# Fitting a nanobody to a thioredoxin surface

How can one binder accommodate exposed hydrophobic side chains, charged groups and loop backbone in need of hydrogen bonds, all within a small patch? That is the problem posed by this site on a thiol-disulfide isomerase/thioredoxin from Bacillaceae. The binder is a 116-residue nanobody (VHH). All structures and binding outcomes here come from computation, not measurement.

Target sequence: MELKKVTLEEAKEGIEQKRLYFLYLYGTNCSVCHALLPQVEDVLKDFPQITREKLNVHEIPEAAGAFSVFTIPVLLLYVNGKESIREARFVNIESFRSSLNRIVTLLD

Starting nanobody: QLQLVESGGGLVQAGGSLRLSCTASGSIYSGGWFRQGPGKEREFVAYIYGDDPGAYYADSVKGRFTISRDNAKNTLYLQMNSLKSEDTAVYYCAAVGPSSRNEGVWGKGTRVTVSS

Here is the predicted structure of the unmutated complex.
Amino acid sequence: MELKKVTLEEAKEGIEQKRLYFLYLYGTNCSVCHALLPQVEDVLKDFPQITREKLNVHEIPEAAGAFSVFTIPVLLLYVNGKESIREARFVNIESFRSSLNRIVTLLD
Amino acid sequence: QLQLVESGGGLVQAGGSLRLSCTASGSIYSGGWFRQGPGKEREFVAYIYGDDPGAYYADSVKGRFTISRDNAKNTLYLQMNSLKSEDTAVYYCAAVGPSSRNEGVWGKGTRVTVSS
Repeated sequence: MELKKVTLEEAKEGIEQKRLYFLYLYGTNCSVCHALLPQVEDVLKDFPQITREKLNVHEIPEAAGAFSVFTIPVLLLYVNGKESIREARFVNIESFRSSLNRIVTLLD
Repeated sequence: QLQLVESGGGLVQAGGSLRLSCTASGSIYSGGWFRQGPGKEREFVAYIYGDDPGAYYADSVKGRFTISRDNAKNTLYLQMNSLKSEDTAVYYCAAVGPSSRNEGVWGKGTRVTVSS
């Protein structure tokens, strides 16, 4: 399931309104971001309850300040509006999967 | 842990220029400048991502400010031209090192006051 591209305002709205909200922060010519995105999408297939969106920080530079994005990619999970997962730059996809499993299990 | 020290702030007349420096204790992968004006929240000014040769700017400073770096000196610069009273703020450097995983670091800030 592909991630929907959003604006800064849409991302803030998702954080406020969704119980589980995932945001992928990336950039236009970020080759690591491009290579990692399919792996993130594959992991998220096992978590249909998580809303998933992406935001391009090269197009929306203000997002760097809003989300403390100092390098890319950044993977954020918000639980009830609170940042609960932050993976950045050297992302271990299996560690990310394990973190998602833990959080979903605790909310059940 | 990377440590950052800003310098170059001061009092300058509107229309003038000022150059800020941010010297890091080690190599900078990505870094940039943020500012906080009186009674305002901290806002983005300019940033360089390590994976991209380009620089990114807030709309309010485009064409007037230029971010640059000198990797040999572990230093980021912000050249500020055509300064306006609205540019009055404490300017903070933020940066991430080559091995950092999750955290950018901030400097203590340098004050810029633009007088009319």

Numbering runs sequentially along each chain, not by an antibody scheme, and residues are the binder's unless marked as the target's.

At the start, Phe34, Tyr47, Ala94, Val96 and Trp106 surround target Phe70. Asp52 and Tyr56 hydrogen-bond to target His58, and the backbone of Gly97 and Pro98 bonds to target Arg89. Each mutant is built on and compared with the incumbent, the best design so far.

## 1. Tyr49Trp + Glu103Asp

Q: What does Tyr49Trp + Glu103Asp do to the interaction?

A: Nothing notable; the predicted interaction holds, and the start remains the incumbent. The larger ring gains target Ala64, Val69, Phe70 and Thr71 but leaves target Ile72, while Phe34 loses target Phe70. Position 103 has no stable contact either way. Gains and losses may cancel.

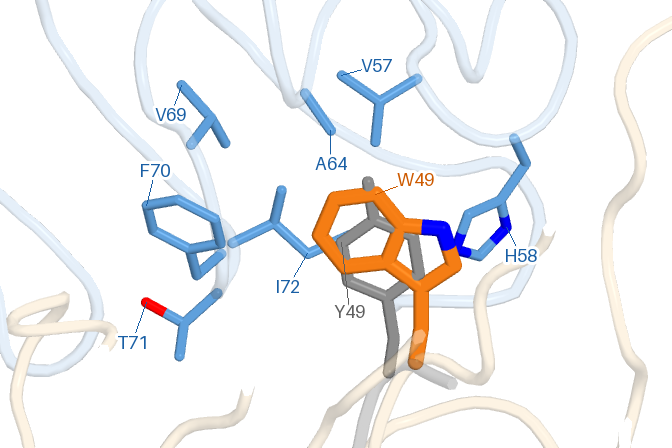
Tyr49Trp beside target Val57, His58, Ala64 and Val69 to Ile72, with the old side chain gray, the new one orange and target residues blue. The close-ups each come from a single predicted structure, whose polar contacts are dashed; some don't hold up in repeat predictions, and the text doesn't count them.

## 2. Ser30Val + Tyr56Ser + Pro98Lys

Q: What is the binding consequence of Ser30Val + Tyr56Ser + Pro98Lys?

A: Greatly reduced predicted binding. Ser30 lay at the edge of target Phe70, Tyr56 rested against target His58 and Pro61, and Pro98 bonded to target Arg89. The mutant cannot be placed reliably, so no one substitution can be blamed.

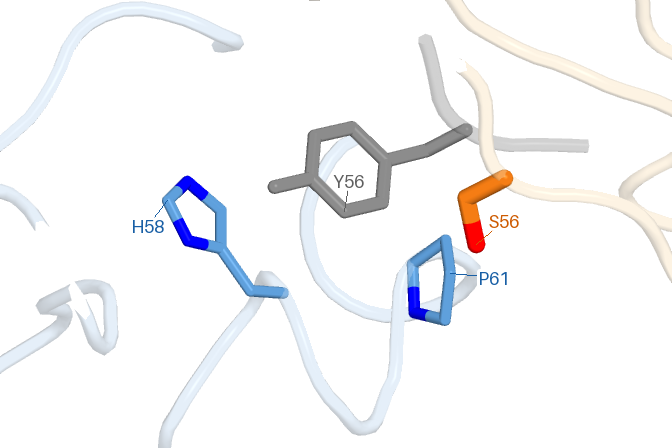
Tyr56Ser with target His58 and Pro61.

## 3. Tyr29Glu

Q: If the budget covers only mutants that improve binding, does Tyr29Glu qualify?

A: It doesn't; predicted binding is flat. Glutamate still touches target Arg89 but gives up target Thr71, and Phe34 loses target Phe70. Despite the opposite charges, no salt bridge with the arginine appears.

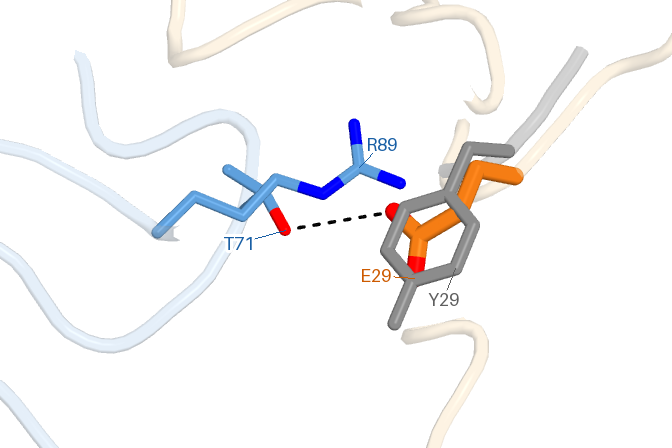
Tyr29Glu with target Thr71 and Arg89.

## 4. Ala55Thr + Glu103Pro

Q: Would Ala55Thr + Glu103Pro lose grip on the target?

A: Yes, its grip is predicted to loosen. Neither position holds the target before or after, and Ser30 even gains a hydrogen bond to the backbone of target Phe70. The contacts do not explain the loss, though proline might distort its loop.

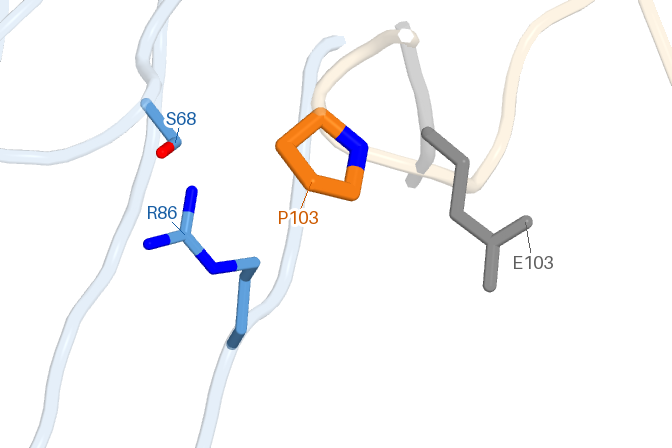
Glu103Pro with target Ser68 and Arg86.

## 5. Tyr56Asn

Q: Is Tyr56Asn deleterious to binding?

A: No, it is computed to be neutral. Asparagine keeps the hydrogen bond to target His58 and the contact with target Pro61, while Tyr49 gains a bond to the backbone of target Val69. Some packing against the histidine goes, but a ring at 56 seems dispensable.

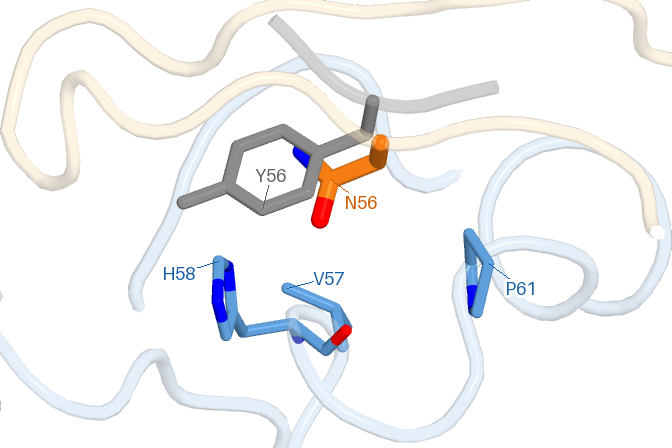
Tyr56Asn with target Val57, His58 and Pro61.

## 6. Tyr29Glu + Ser30Trp + Asp51Phe

Q: What does Tyr29Glu + Ser30Trp + Asp51Phe do to the interaction?

A: It severely loosens the modelled interaction, leaving no dependable bound structure. Tyr29Glu was tolerated alone, so suspicion falls on the new rings. They may crowd the target's Phe70 to Ile72 stretch, where the smaller Ser30 and Asp51 sat.

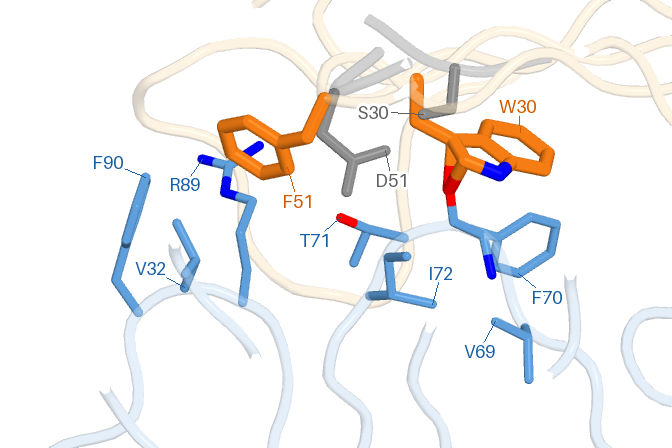
Ser30Trp and Asp51Phe with target Val32, Val69 to Ile72, Arg89 and Phe90.

## 7. Ser100Val + Gly104Ile

Q: How does binding respond to Ser100Val + Gly104Ile?

A: Predicted binding is reduced. Val100 meets target Phe90 and Ile104 meets target Phe70, which their predecessors only grazed. However, Trp106 loses target Phe70, so the added bulk may displace useful packing. The two effects cannot be separated here.

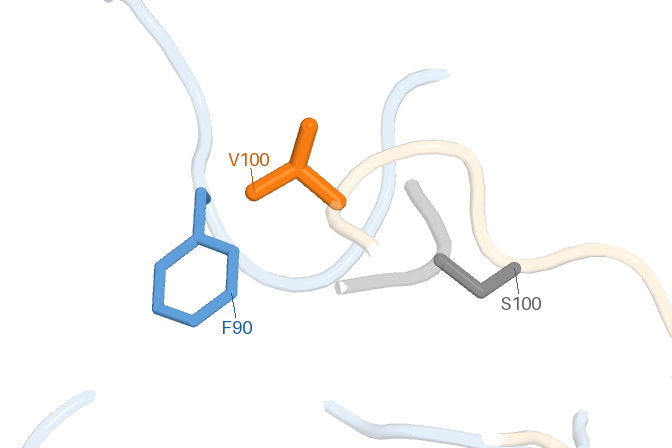
Ser100Val with target Phe90.

## 8. Asp51Pro + Tyr56Phe + Gly97Leu

Q: Does Asp51Pro + Tyr56Phe + Gly97Leu qualify as an improvement?

A: It doesn't; computed binding stays level. Phe56 keeps its packing, but both it and Asp52 lack the former hydrogen bonds to target His58. Pro51 leaves target Ile72, and Leu97 preserves the backbone bond to target Arg89. New Tyr49 contacts along target Val69 to Thr71 may compensate.

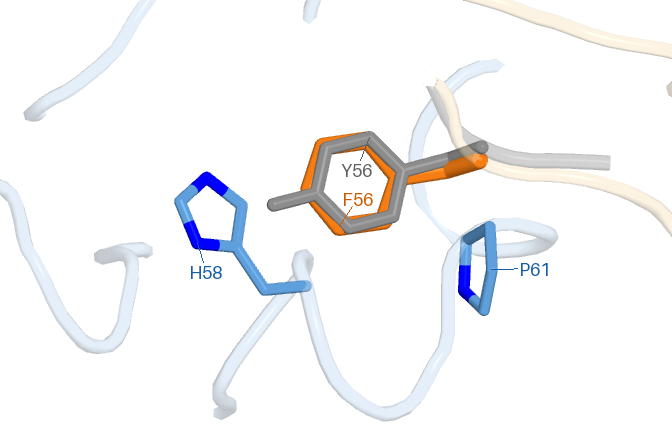
Tyr56Phe with target His58 and Pro61.

## 9. Tyr49Trp + Asn102Asp

Q: Would Tyr49Trp + Asn102Asp lose grip on the target?

A: No, its predicted grip stays about the same. Trp49 spreads across more of the target, Asp102 meets target Ala88 where Asn102 was scarcely engaged, and Asp52 bonds to target Asn29. Extra contacts need not bring a benefit.

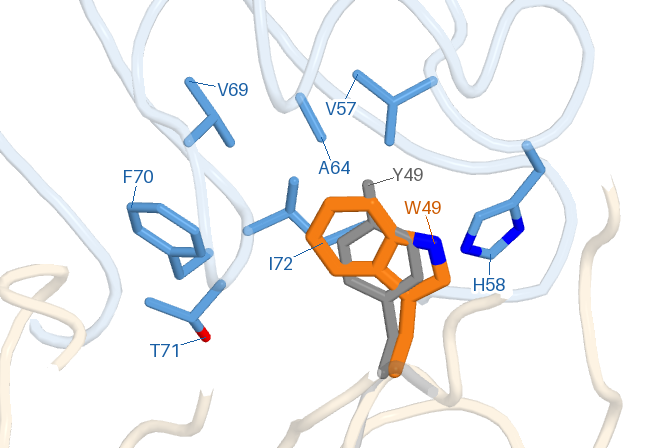
Tyr49Trp with target Val57, His58, Ala64 and Val69 to Ile72.

## 10. Tyr29Asn

Q: Is Tyr29Asn harmful to binding?

A: No, the prediction is neutral. The shorter side chain nearly lets go of target Thr71 and Arg89. Together with Tyr29Glu, this suggests that the ring contributes little.

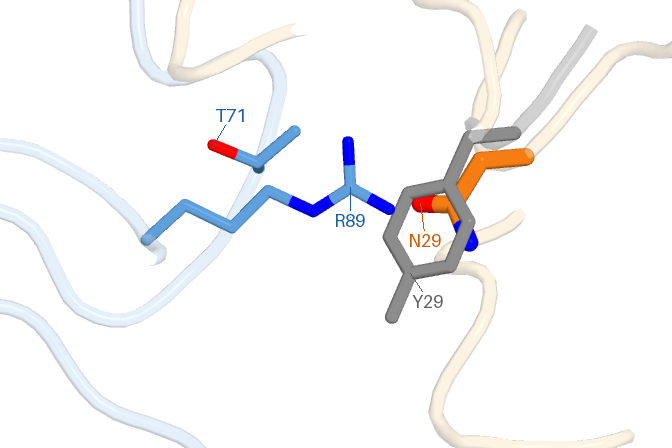
Tyr29Asn with target Thr71 and Arg89.

## 11. Tyr47Leu + Tyr49Leu + Arg101Ile

Q: What does Tyr47Leu + Tyr49Leu + Arg101Ile do to the interaction?

A: It loosens the predicted interaction. Leu47 lacks the hydroxyl to bond with the backbone of target Phe70, and Leu49 retains only target Ile72. Target Arg89 gains contact with Ile101, a hydrogen bond with Tyr29 and a salt bridge with Asp51, but loses its bonds to Gly97 and Pro98. The losses apparently outweigh the gains.

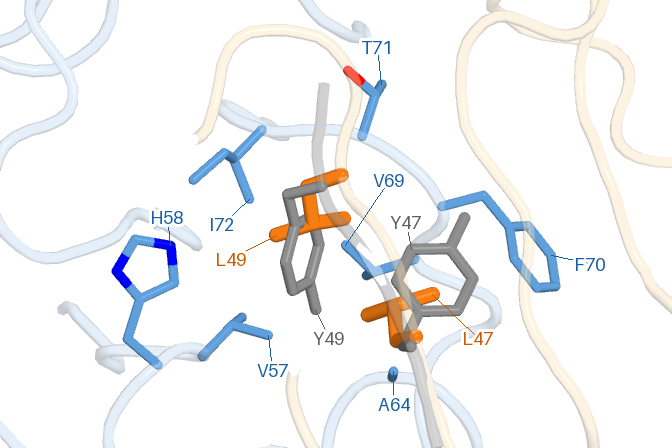
Tyr47Leu and Tyr49Leu with target Val57, His58, Ala64 and Val69 to Ile72.

## 12. Asp51Ser + Arg101Lys

Q: What is the binding consequence of Asp51Ser + Arg101Lys?

A: Enhanced predicted binding, and both substitutions enter the new incumbent. Ser51 largely withdraws from target Ile72. Where Arg101 only skimmed the surface, Lys101 rests on target Ala88 and bonds through its backbone to target Thr71. A better-seated loop is a plausible cause, though neither substitution is tested alone.

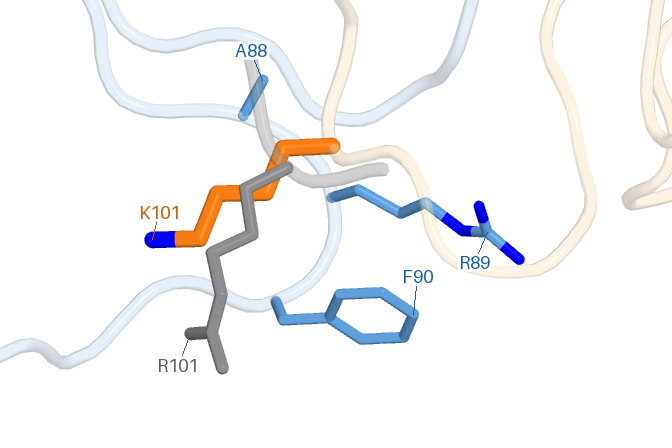
Arg101Lys with target Ala88, Arg89 and Phe90.

## 13. Tyr49Trp + Asn102Asp

Q: On this incumbent, does Tyr49Trp + Asn102Asp qualify as an improvement?

A: It doesn't; predicted binding goes down. Asn102 now hydrogen-bonds to the backbone of target Ser68, Phe70 and Thr71, whereas Asp102 makes no lasting contact. Ser100 and Lys101 also lose backbone bonds. Trp49 touches the same residues as in mutant 9, so the likely difference is that asparagine now has a job that aspartate, lacking a side-chain donor, cannot do.

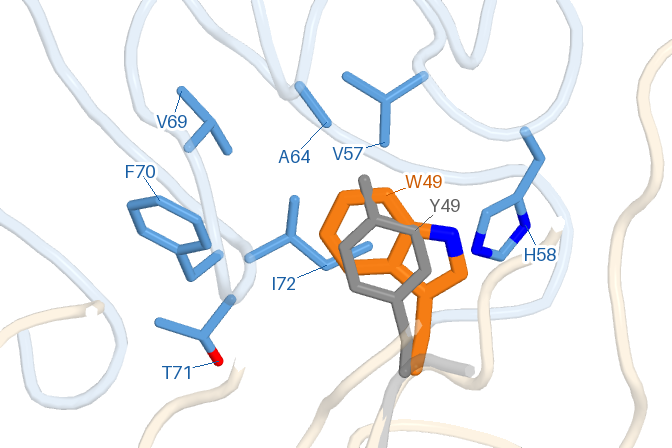
Tyr49Trp beside target Val57, His58, Ala64 and Val69 to Ile72.

## 14. Gly104Ala

Q: Would Gly104Ala lose grip on the target?

A: No, its grip is predicted to tighten, and Ala104 is carried forward. The added methyl settles against target Phe70, and Phe44 gains target Ala64. Trp106 keeps its contact, unlike in the mutant carrying Ile104, suggesting a gap suited to a small group.

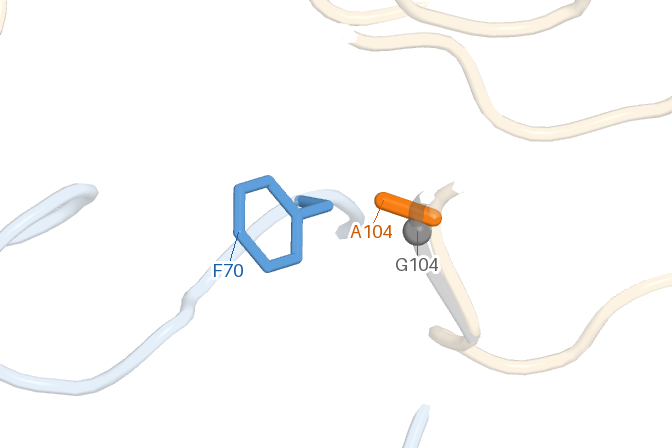
Gly104Ala with target Phe70.

## 15. Tyr49Phe + Gly97Pro + Lys101Arg

Q: Is Tyr49Phe + Gly97Pro + Lys101Arg deleterious to binding?

A: No; it is predicted to be advantageous and becomes the incumbent. Phe49 trades target Phe70 and Thr71 for target Ala64. Pro97 gives up a backbone bond to target Arg89 but may stiffen the loop. The restored Arg101 keeps lysine's contacts, lies against target Phe90 and bonds to its backbone. Elsewhere, Ser51 reaches target Cys30 and Tyr56 bonds to target Asn29. Credit belongs to the combination.

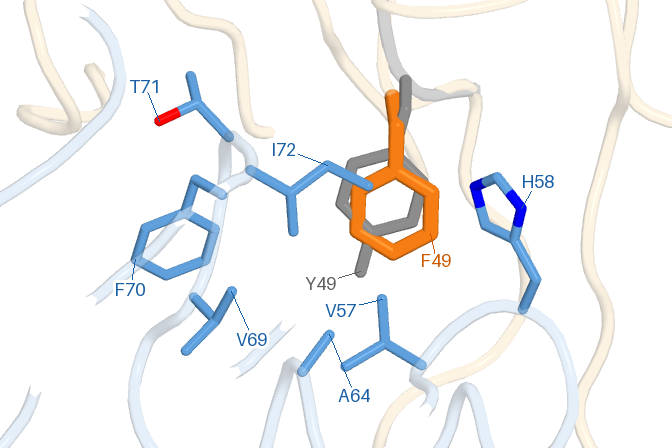
Tyr49Phe with target Val57, His58, Ala64 and Val69 to Ile72.

## 16. Ser100Asn

Q: What does Ser100Asn do to the interaction?

A: It drastically weakens the predicted interaction, and no trustworthy complex emerges. Ser100 bonded to target Arg89 through its backbone, which asparagine could also do, so the contacts leave this unexplained. The seated loop may have no room for a larger side chain.

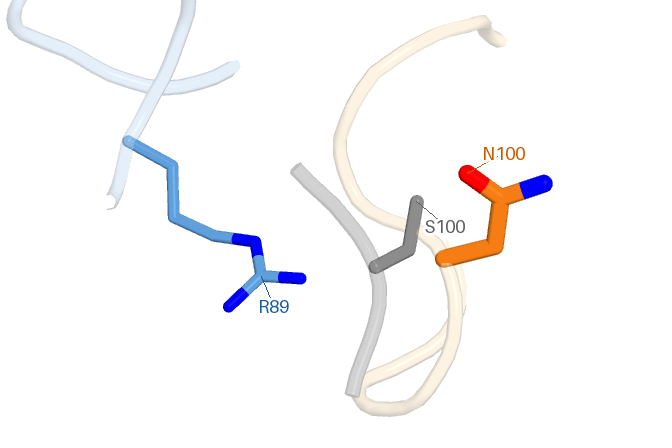
Ser100Asn with target Arg89.

## 17. Tyr29Glu + Arg101Ser + Ala104Ile

Q: How does binding respond to Tyr29Glu + Arg101Ser + Ala104Ile?

A: Predicted binding falls sharply, with no reliable placement on the target. Serine probably cannot match arginine's reach to target Phe90, and isoleucine may overfill the space beside target Phe70. Tyr29Glu was neutral on the starting design, but individual effects here are unknown.

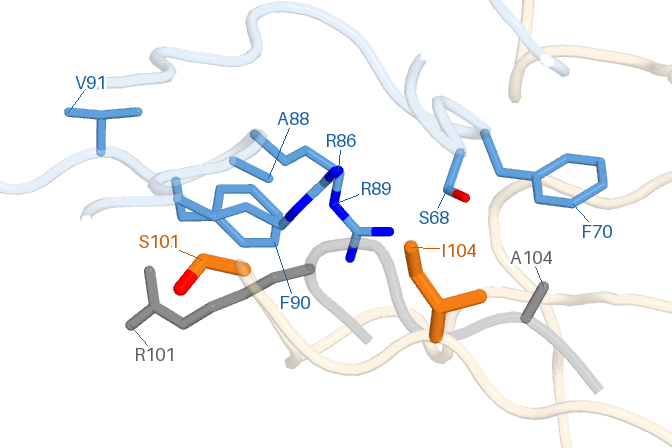
Arg101Ser and Ala104Ile with target Ser68, Phe70, Arg86 and Ala88 to Val91.

## What this target wants

The best design is mutant 15, which differs from the start by Tyr49Phe + Asp51Ser + Gly97Pro + Gly104Ala. Its predicted binding is far better than the start's, and its interface is modelled with confidence.

Final nanobody: QLQLVESGGGLVQAGGSLRLSCTASGSIYSGGWFRQGPGKEREFVAYIFGSDPGAYYADSVKGRFTISRDNAKNTLYLQMNSLKSEDTAVYYCAAVPPSSRNEAVWGKGTRVTVSS

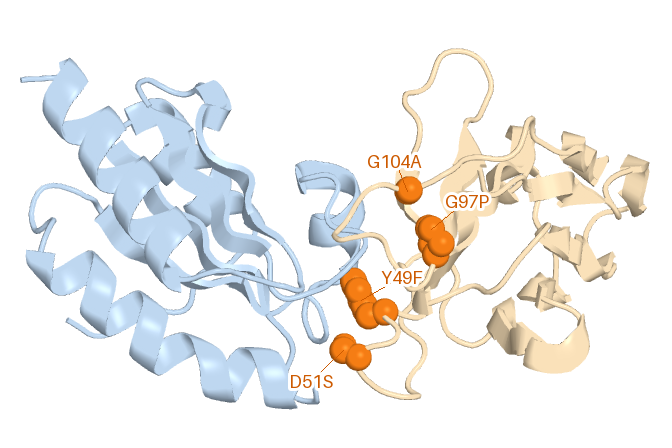
The final complex, with the target pale blue, the binder pale orange and side chains that differ from the start as orange spheres.

The predictions favor a snug enclosure for target Phe70, built from Phe34, Tyr47, Val96, Trp106 and a small alanine at 104. Ser30 and Tyr47 hydrogen-bond to that target residue's backbone. An aromatic ring at 49 covers target Val57, His58 and Ile72, with a small serine nearby at 51.

They also favor a closely seated loop from 97 to 102. In the best design it has prolines at 97 and 98, serine at 100, a long basic side chain at 101 and a hydrogen-bond-donating asparagine at 102. Position 29 appears more forgiving, and 56 accepts asparagine or phenylalanine.

The predictions argue against enlarging Ser100 and against aspartate at 102 once the loop is seated. Less certainly, because they appear only in combinations, they disfavor bulk at 30, isoleucine at 104 and leucines in place of the rings at 47 and 49.